Interviewer: The target is conjugal transfer protein TrbI from Bifidobacterium: MSWTDGRKRSVIKKVAFTPDEWDRVEAVLTEVRGYRSMTWNEFASRSVLGKRIVRVVLPFDPKRVTREINKLGVNVNQIAARVNAQDYATLAEVEETRRLLSQVQEQLHECWQLMKRDEC

The starting design is a 75-residue minibinder: SLLEEAKLLLEFATILRRKALRFLEGFLNGEVTREKAIEFMEEAVEELEEVLKDKDNPELEEIIENFKEIIEENQ

This is the structural model for those sequences.
């Protein structure tokens, strides 16, 4: 067994829930996962230790923006691989790269502008 | 030289995407602070300026200037 091998959480304890208790736990975890990434282990340990799970109200959806940037990055990587392998670039490849860069920049600029307004 | 421009744009996009993903990871992990956001932007500007060192590309320079304005407005 290497379940704890290389993991930061190595002390494992079992907890049992009634079906009603689990439904309530799952509802809370689902709500938290709507605004931040959190594993079951992280959620459970923070809850037991009495730590606050800060709800960050964001004016944008970071999961959606991350997906868009990853999708754009796949296209950038494909163009880079082709340009590097062929050792030339077409005008179409340059224009597509410029378009992808603009889209990445727009996503980031919007996120950073919103951070400017979110003063806590 | 289309090849030189494509390589410059691709390097710029790769750096920008990497910094963007690190920035968004902070939000998803609930570790974002104003100071950390500014630090990420400053690091991005430093890397992007190195890529443009001794190169003339007004479009890319504008992107860097936009980030610098955000940094100045948030200090």
């Amino acid at each position: 067994m290497s379940w704890t091998d290389g993991r930061k959480r190595s002390v494992i304890k079992k907890v049992a829930f009634t079906p009603d208790e689990w439904d309530r736990v799952e509802a809370v975890l689902t709500e938290v996962r709507g605004y931040r990434s959190m594993t079951w282990n992280e959620f459970a340990s923070r809850s037991v230790l009495g730590k606050r799970i800060v709800r960050v109200v964001l004016p944008f959806d970071p999961k959606r923006v991350t997906r868009e940037i990853n999708k754009l990055g796949v296209n950038v990587n494909q163009i880079a691989a082709r340009v590097n392998a062929q050792d030339y670039a077409t005008l179409a490849e340059v224009e597509e790269t410029r378009r992808l860069l603009s889209q990445v920049q727009e996503q980031l600029h919007e996120c950073w502008q919103l951070m400017k307004r979110d003063e806590c | 030289s289309l090849l030189e421009e494509a390589k410059l744009l691709l390097e710029f996009a790769t750096i920008l995407r990497r910094k963007a993903l690190r920035f968004l990871e902070g939000f998803l992990n609930g570790e974002v602070t104003r100071e950390k956001a500014i630090e990420f932007m400053e690091e991005a500007v430093e890397e992007l300026e190195e890529v443009l060192k001794d190169k003339d590309n007004p479009e890319l320079e504008e992107i860097i200037e936009n980030f610098k304005e955000i940094i100045e407005e948030n200090q």

Where do they meet?

Designer: Binder helix 1 lies along a largely hydrophobic, helical target surface that includes I69, V76, V94, L101 and L108. Helices 2 and 3 flank target W112. Every structure and binding change here is a computational prediction, not an observation.

Interviewer: Each trial is compared with the best design so far, the parent sequence. What does the mutation L21I do to binding?

Designer: Predicted binding holds steady. In helix 1, leucine touches target I69 and N70, while isoleucine keeps only I69, so the N70 contact seems dispensable. Leucine stays.

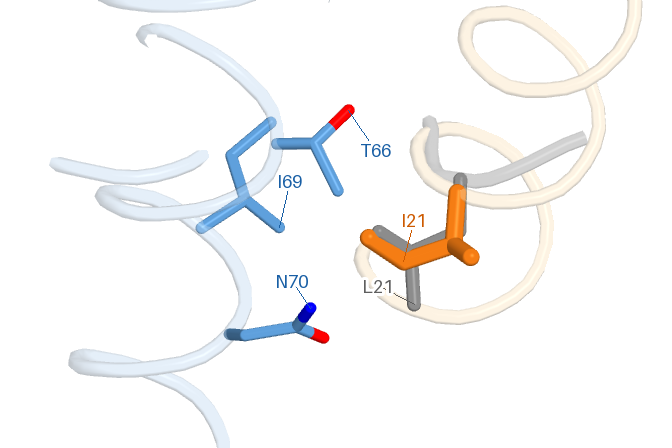
L21I near target T66, I69 and N70, with the old side chain gray, the new one orange and target residues blue. In every panel, a dashed line is a polar contact in that particular model; the discussion ignores those that don't recur across predictions.

Interviewer: Tighter or looser after I70T?

Designer: Neither, in the model. The smaller, polar threonine in helix 3 gives up target H109 but still meets W112, which may be enough. The parent sequence is unchanged.

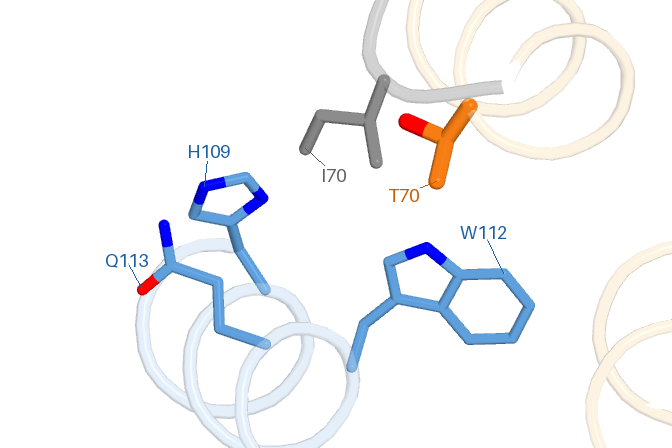
I70T beside target H109, W112 and Q113.

Interviewer: Is F27Y an improvement or a regression?

Designer: A predicted improvement, and it is carried forward. Late in helix 1, phenylalanine rests against target P62. Tyrosine keeps that contact and also reaches L114, so the longer side chain may bridge the target's helices better. Binder L2 gains target T90 too, but that also happens in both earlier trials without benefit.

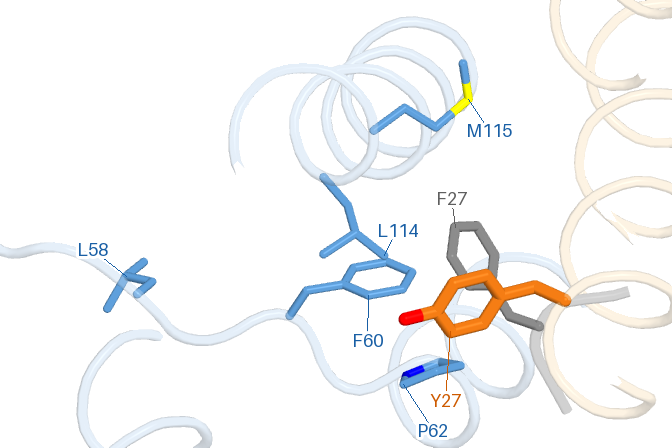
F27Y among target L58, F60, P62, L114 and M115.

Interviewer: Would an L2A variant lose grip on the target?

Designer: Yes, its grip is expected to loosen, so leucine stays. At the start of helix 1, it nestles against target T90, L91 and V94, whereas alanine only grazes A89 and V94. Lost hydrophobic contact probably outweighs the contacts binder R34 gains with target M115 and E119.

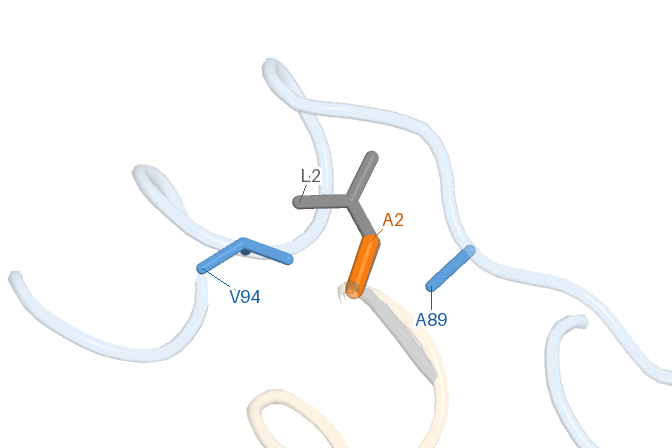
L2A near target A89 and V94, with the old binder overlaid on the new pose.

Interviewer: What does E59F do?

Designer: Nothing notable to computed binding, and it isn't kept. This helix 3 position trades a salt bridge with target R98 for packing against R98 and L101. Elsewhere, binder I63 gains a backbone hydrogen bond to target Q105, while binder Y27 loses target L114. The gains and losses may cancel.

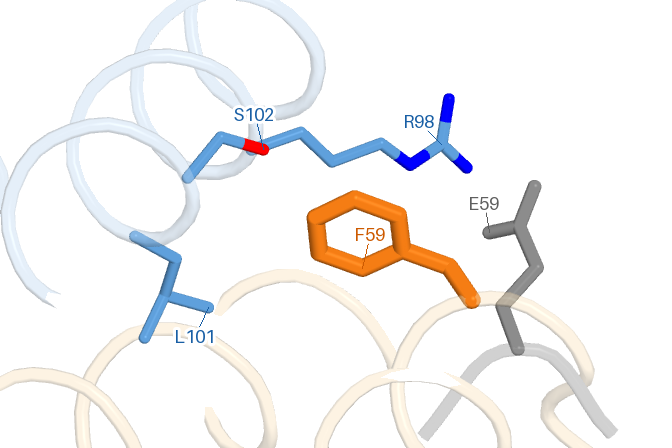
E59F beside target R98, L101 and S102.

Interviewer: Tighter or looser with F67Y?

Designer: Tighter, by prediction, and it joins F27Y in the parent sequence. In helix 3, phenylalanine lies against target L108 and W112. Tyrosine keeps L108, leaves W112 and hydrogen-bonds to Q105. A ring with a polar tip plausibly suits this border between hydrophobic and polar surface. Binder R17 and R34 also gain contacts, with target V104 and E119 respectively, though binder I63 loses target L101.

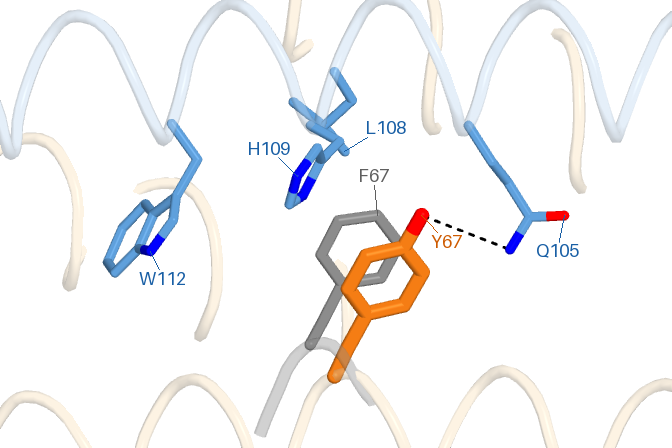
F67Y among target Q105, L108, H109 and W112.

Interviewer: Does E5R improve on the parent sequence or fall behind?

Designer: It is predicted to perform on par, so glutamate stays. A salt bridge from helix 1 to target R98 gives way to neighboring positive charges. That would ordinarily be unfavorable, and the contacts don't explain the tolerance.

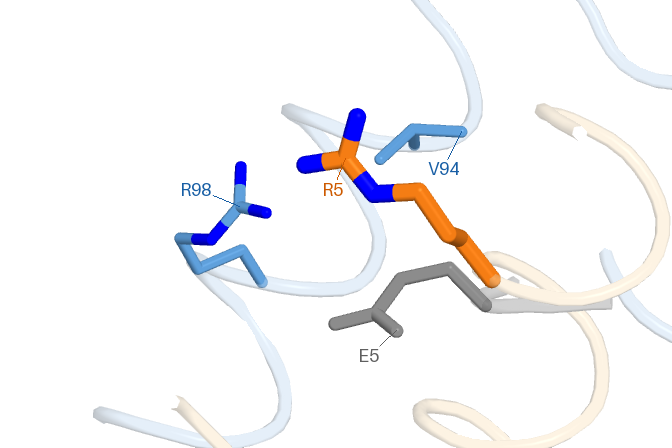
E5R beside target V94 and R98.

Interviewer: Would L24V loosen the binder's grip?

Designer: No, the modelled grip stays about the same. Leucine in helix 1 touches target P62, V65, T66 and C111, and the shorter valine retains only V65. Binder A20 picks up target I69, perhaps compensating. The mutation isn't adopted.

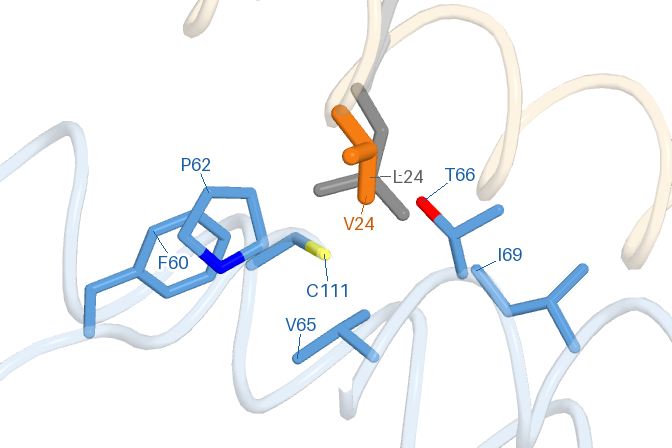
L24V among target F60, P62, V65, T66, I69 and C111.

Interviewer: How does F23W affect binding?

Designer: Predicted binding hardly changes, and phenylalanine remains. The larger ring in helix 1 keeps target C111 and M115 and adds L114. However, binder A20 loses target L108, so the bulk may simply redistribute contact.

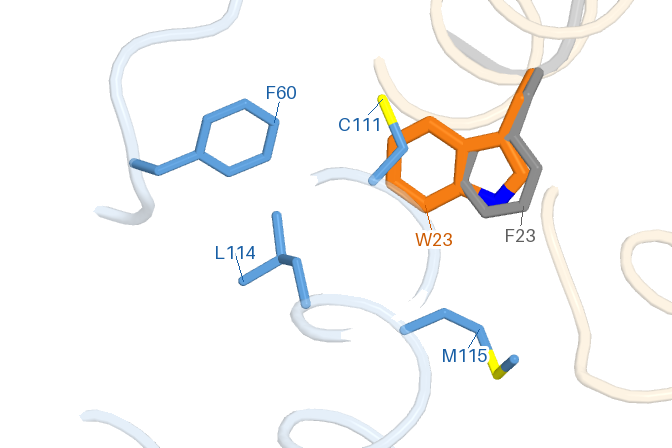
F23W near target F60, C111, L114 and M115, with the old binder overlaid on the new pose.

Interviewer: Is binding tighter or looser after L16E?

Designer: Far looser, the model predicts, so leucine stays. Midway along helix 1, it sits against target L108. Glutamate merely skims L101, V104, Q105 and L108, while binder R17 loses target V104 and binder A37 loses target W112. The likely cause is a charge placed in the hydrophobic center, where it must shed water without gaining a salt bridge.

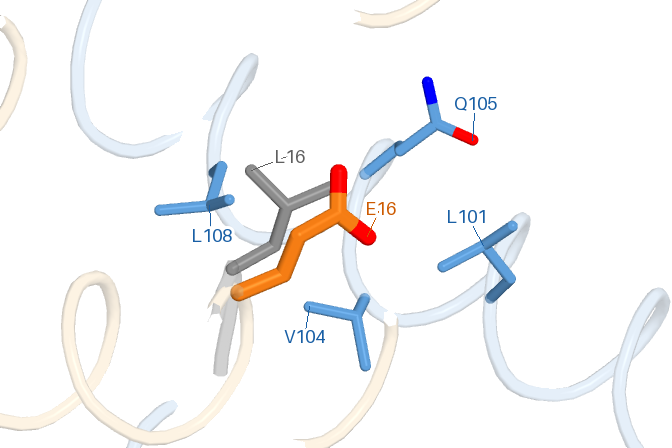
L16E among target L101, V104, Q105 and L108.

Interviewer: Is T14M a step forward or back?

Designer: Neither, as computed, and it isn't kept. Threonine in helix 1 only brushes target V76, while the longer, nonpolar methionine settles against it. Binder Y67 loses its hydrogen bond to target Q105, possibly offsetting that gain.

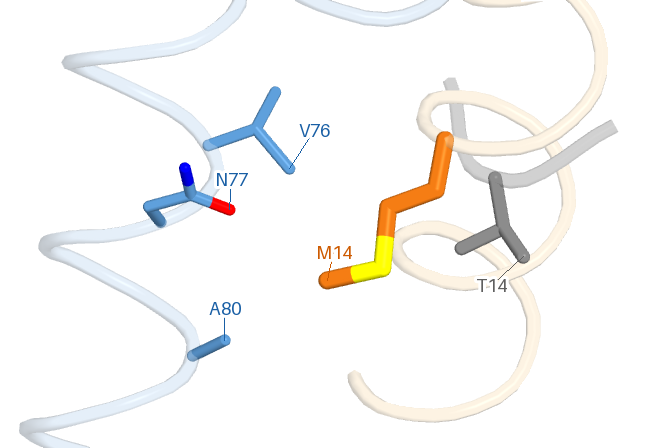
T14M beside target V76, N77 and A80.

Interviewer: Would the binder lose grip with K7P?

Designer: Yes, its predicted grip loosens, so lysine stays. Lysine only grazes target N84 and D87, and proline makes no lasting contact. Binder E59 also loses its packing against target R98. With so little direct contact at stake, the backbone is the likelier explanation: proline lacks the amide hydrogen used in helical hydrogen bonds and may distort helix 1.

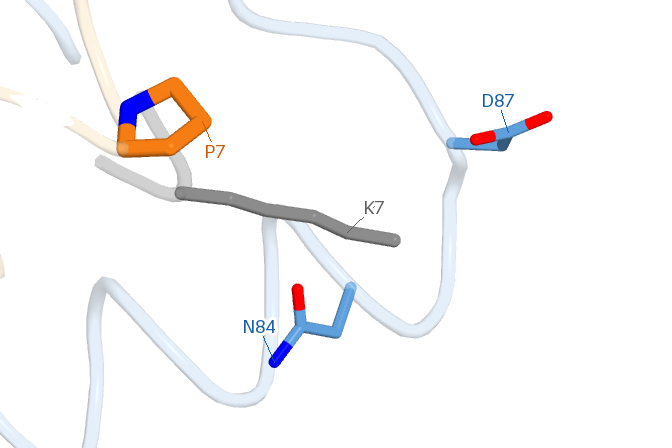
K7P near target N84 and D87.

Interviewer: What does I38V do to binding?

Designer: Nothing notable is predicted. Isoleucine in helix 2 leans on target W112, which valine, one carbon smaller, scarcely reaches. Other binder residues still cover that ring, which may explain the tolerance. Isoleucine stays.

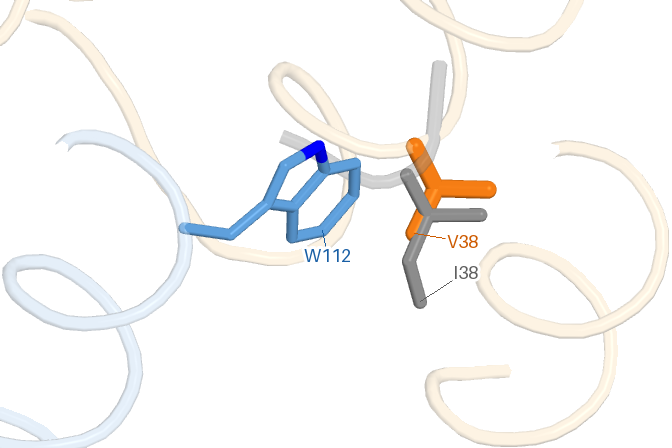
I38V beside target W112.

Interviewer: Tighter or looser after V32I?

Designer: Neither, really, in the prediction, so valine remains. From the loop after helix 1 it touches target M115, whereas isoleucine finds no stable contact. That interaction appears to contribute little.

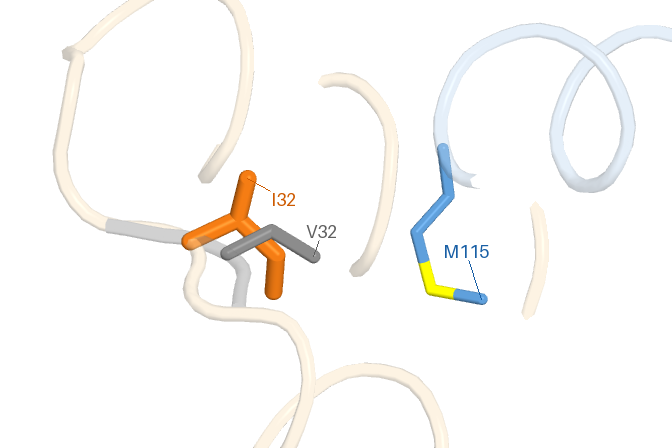
V32I near target M115.

Interviewer: Is L3Y an improvement or a regression?

Designer: Neither; its computed binding is on par, and it isn't adopted. Early in helix 1, tyrosine keeps leucine's contacts with target D87 and Y88 and adds V83. Losses may balance this: binder L2 leaves target T90, and binder Y67 loses its hydrogen bond to target Q105.

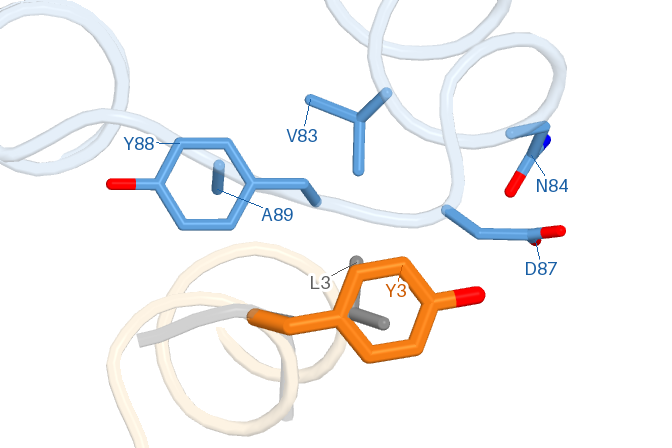
L3Y among target V83, N84, D87, Y88 and A89.

Interviewer: Would an L10F variant lose grip?

Designer: No, the expected grip is about the same, and leucine stays. In helix 1, phenylalanine keeps target I79, A80 and T97 and swaps V76 for V83. Binder A13 and R17 lose target L101 and V104 respectively, and binder Y67 again loses its hydrogen bond. The ring seems to fit without adding anything overall.

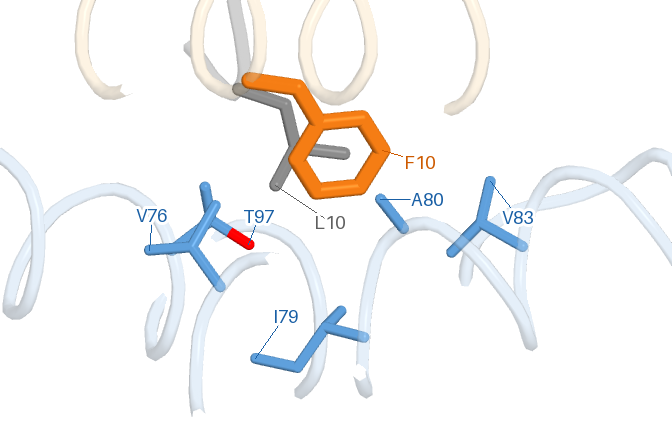
L10F among target V76, I79, A80, V83 and T97.

Interviewer: Which design is best overall?

Designer: The one carrying F27Y and F67Y, predicted to bind far better than the start, with a confidently modelled interface: SLLEEAKLLLEFATILRRKALRFLEGYLNGEVTREKAIEFMEEAVEELEEVLKDKDNPELEEIIENYKEIIEENQ

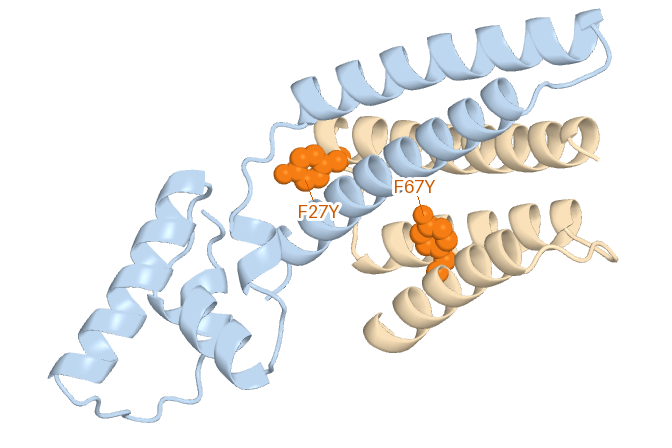
The final complex, with the target pale blue, the binder pale orange and the F27Y and F67Y side chains as orange spheres.

Interviewer: What does this target want from a binder?

Designer: The predictions favor an unbroken helix 1 with a hydrophobic face. Binder L16 against target L108 and binder L2 against target L91 and V94 appear to be anchors, though each is tested with just one substitute.

They also favor tyrosine over phenylalanine at binder positions 27 and 67. In the final model, Y27 touches target P62 and L114 and hydrogen-bonds to D118, while Y67 touches target L108 and hydrogen-bonds to Q105. Several variants lose that Q105 bond without a clear penalty, so it may not be the whole explanation.

The substitutions at binder positions 3, 5, 10, 14, 21, 23, 24, 32, 38, 59 and 70 are tolerated but bring no clear predicted gain. The changes to avoid are a negative charge at 16, trimming position 2 to alanine, and proline at 7, within the main contact helix.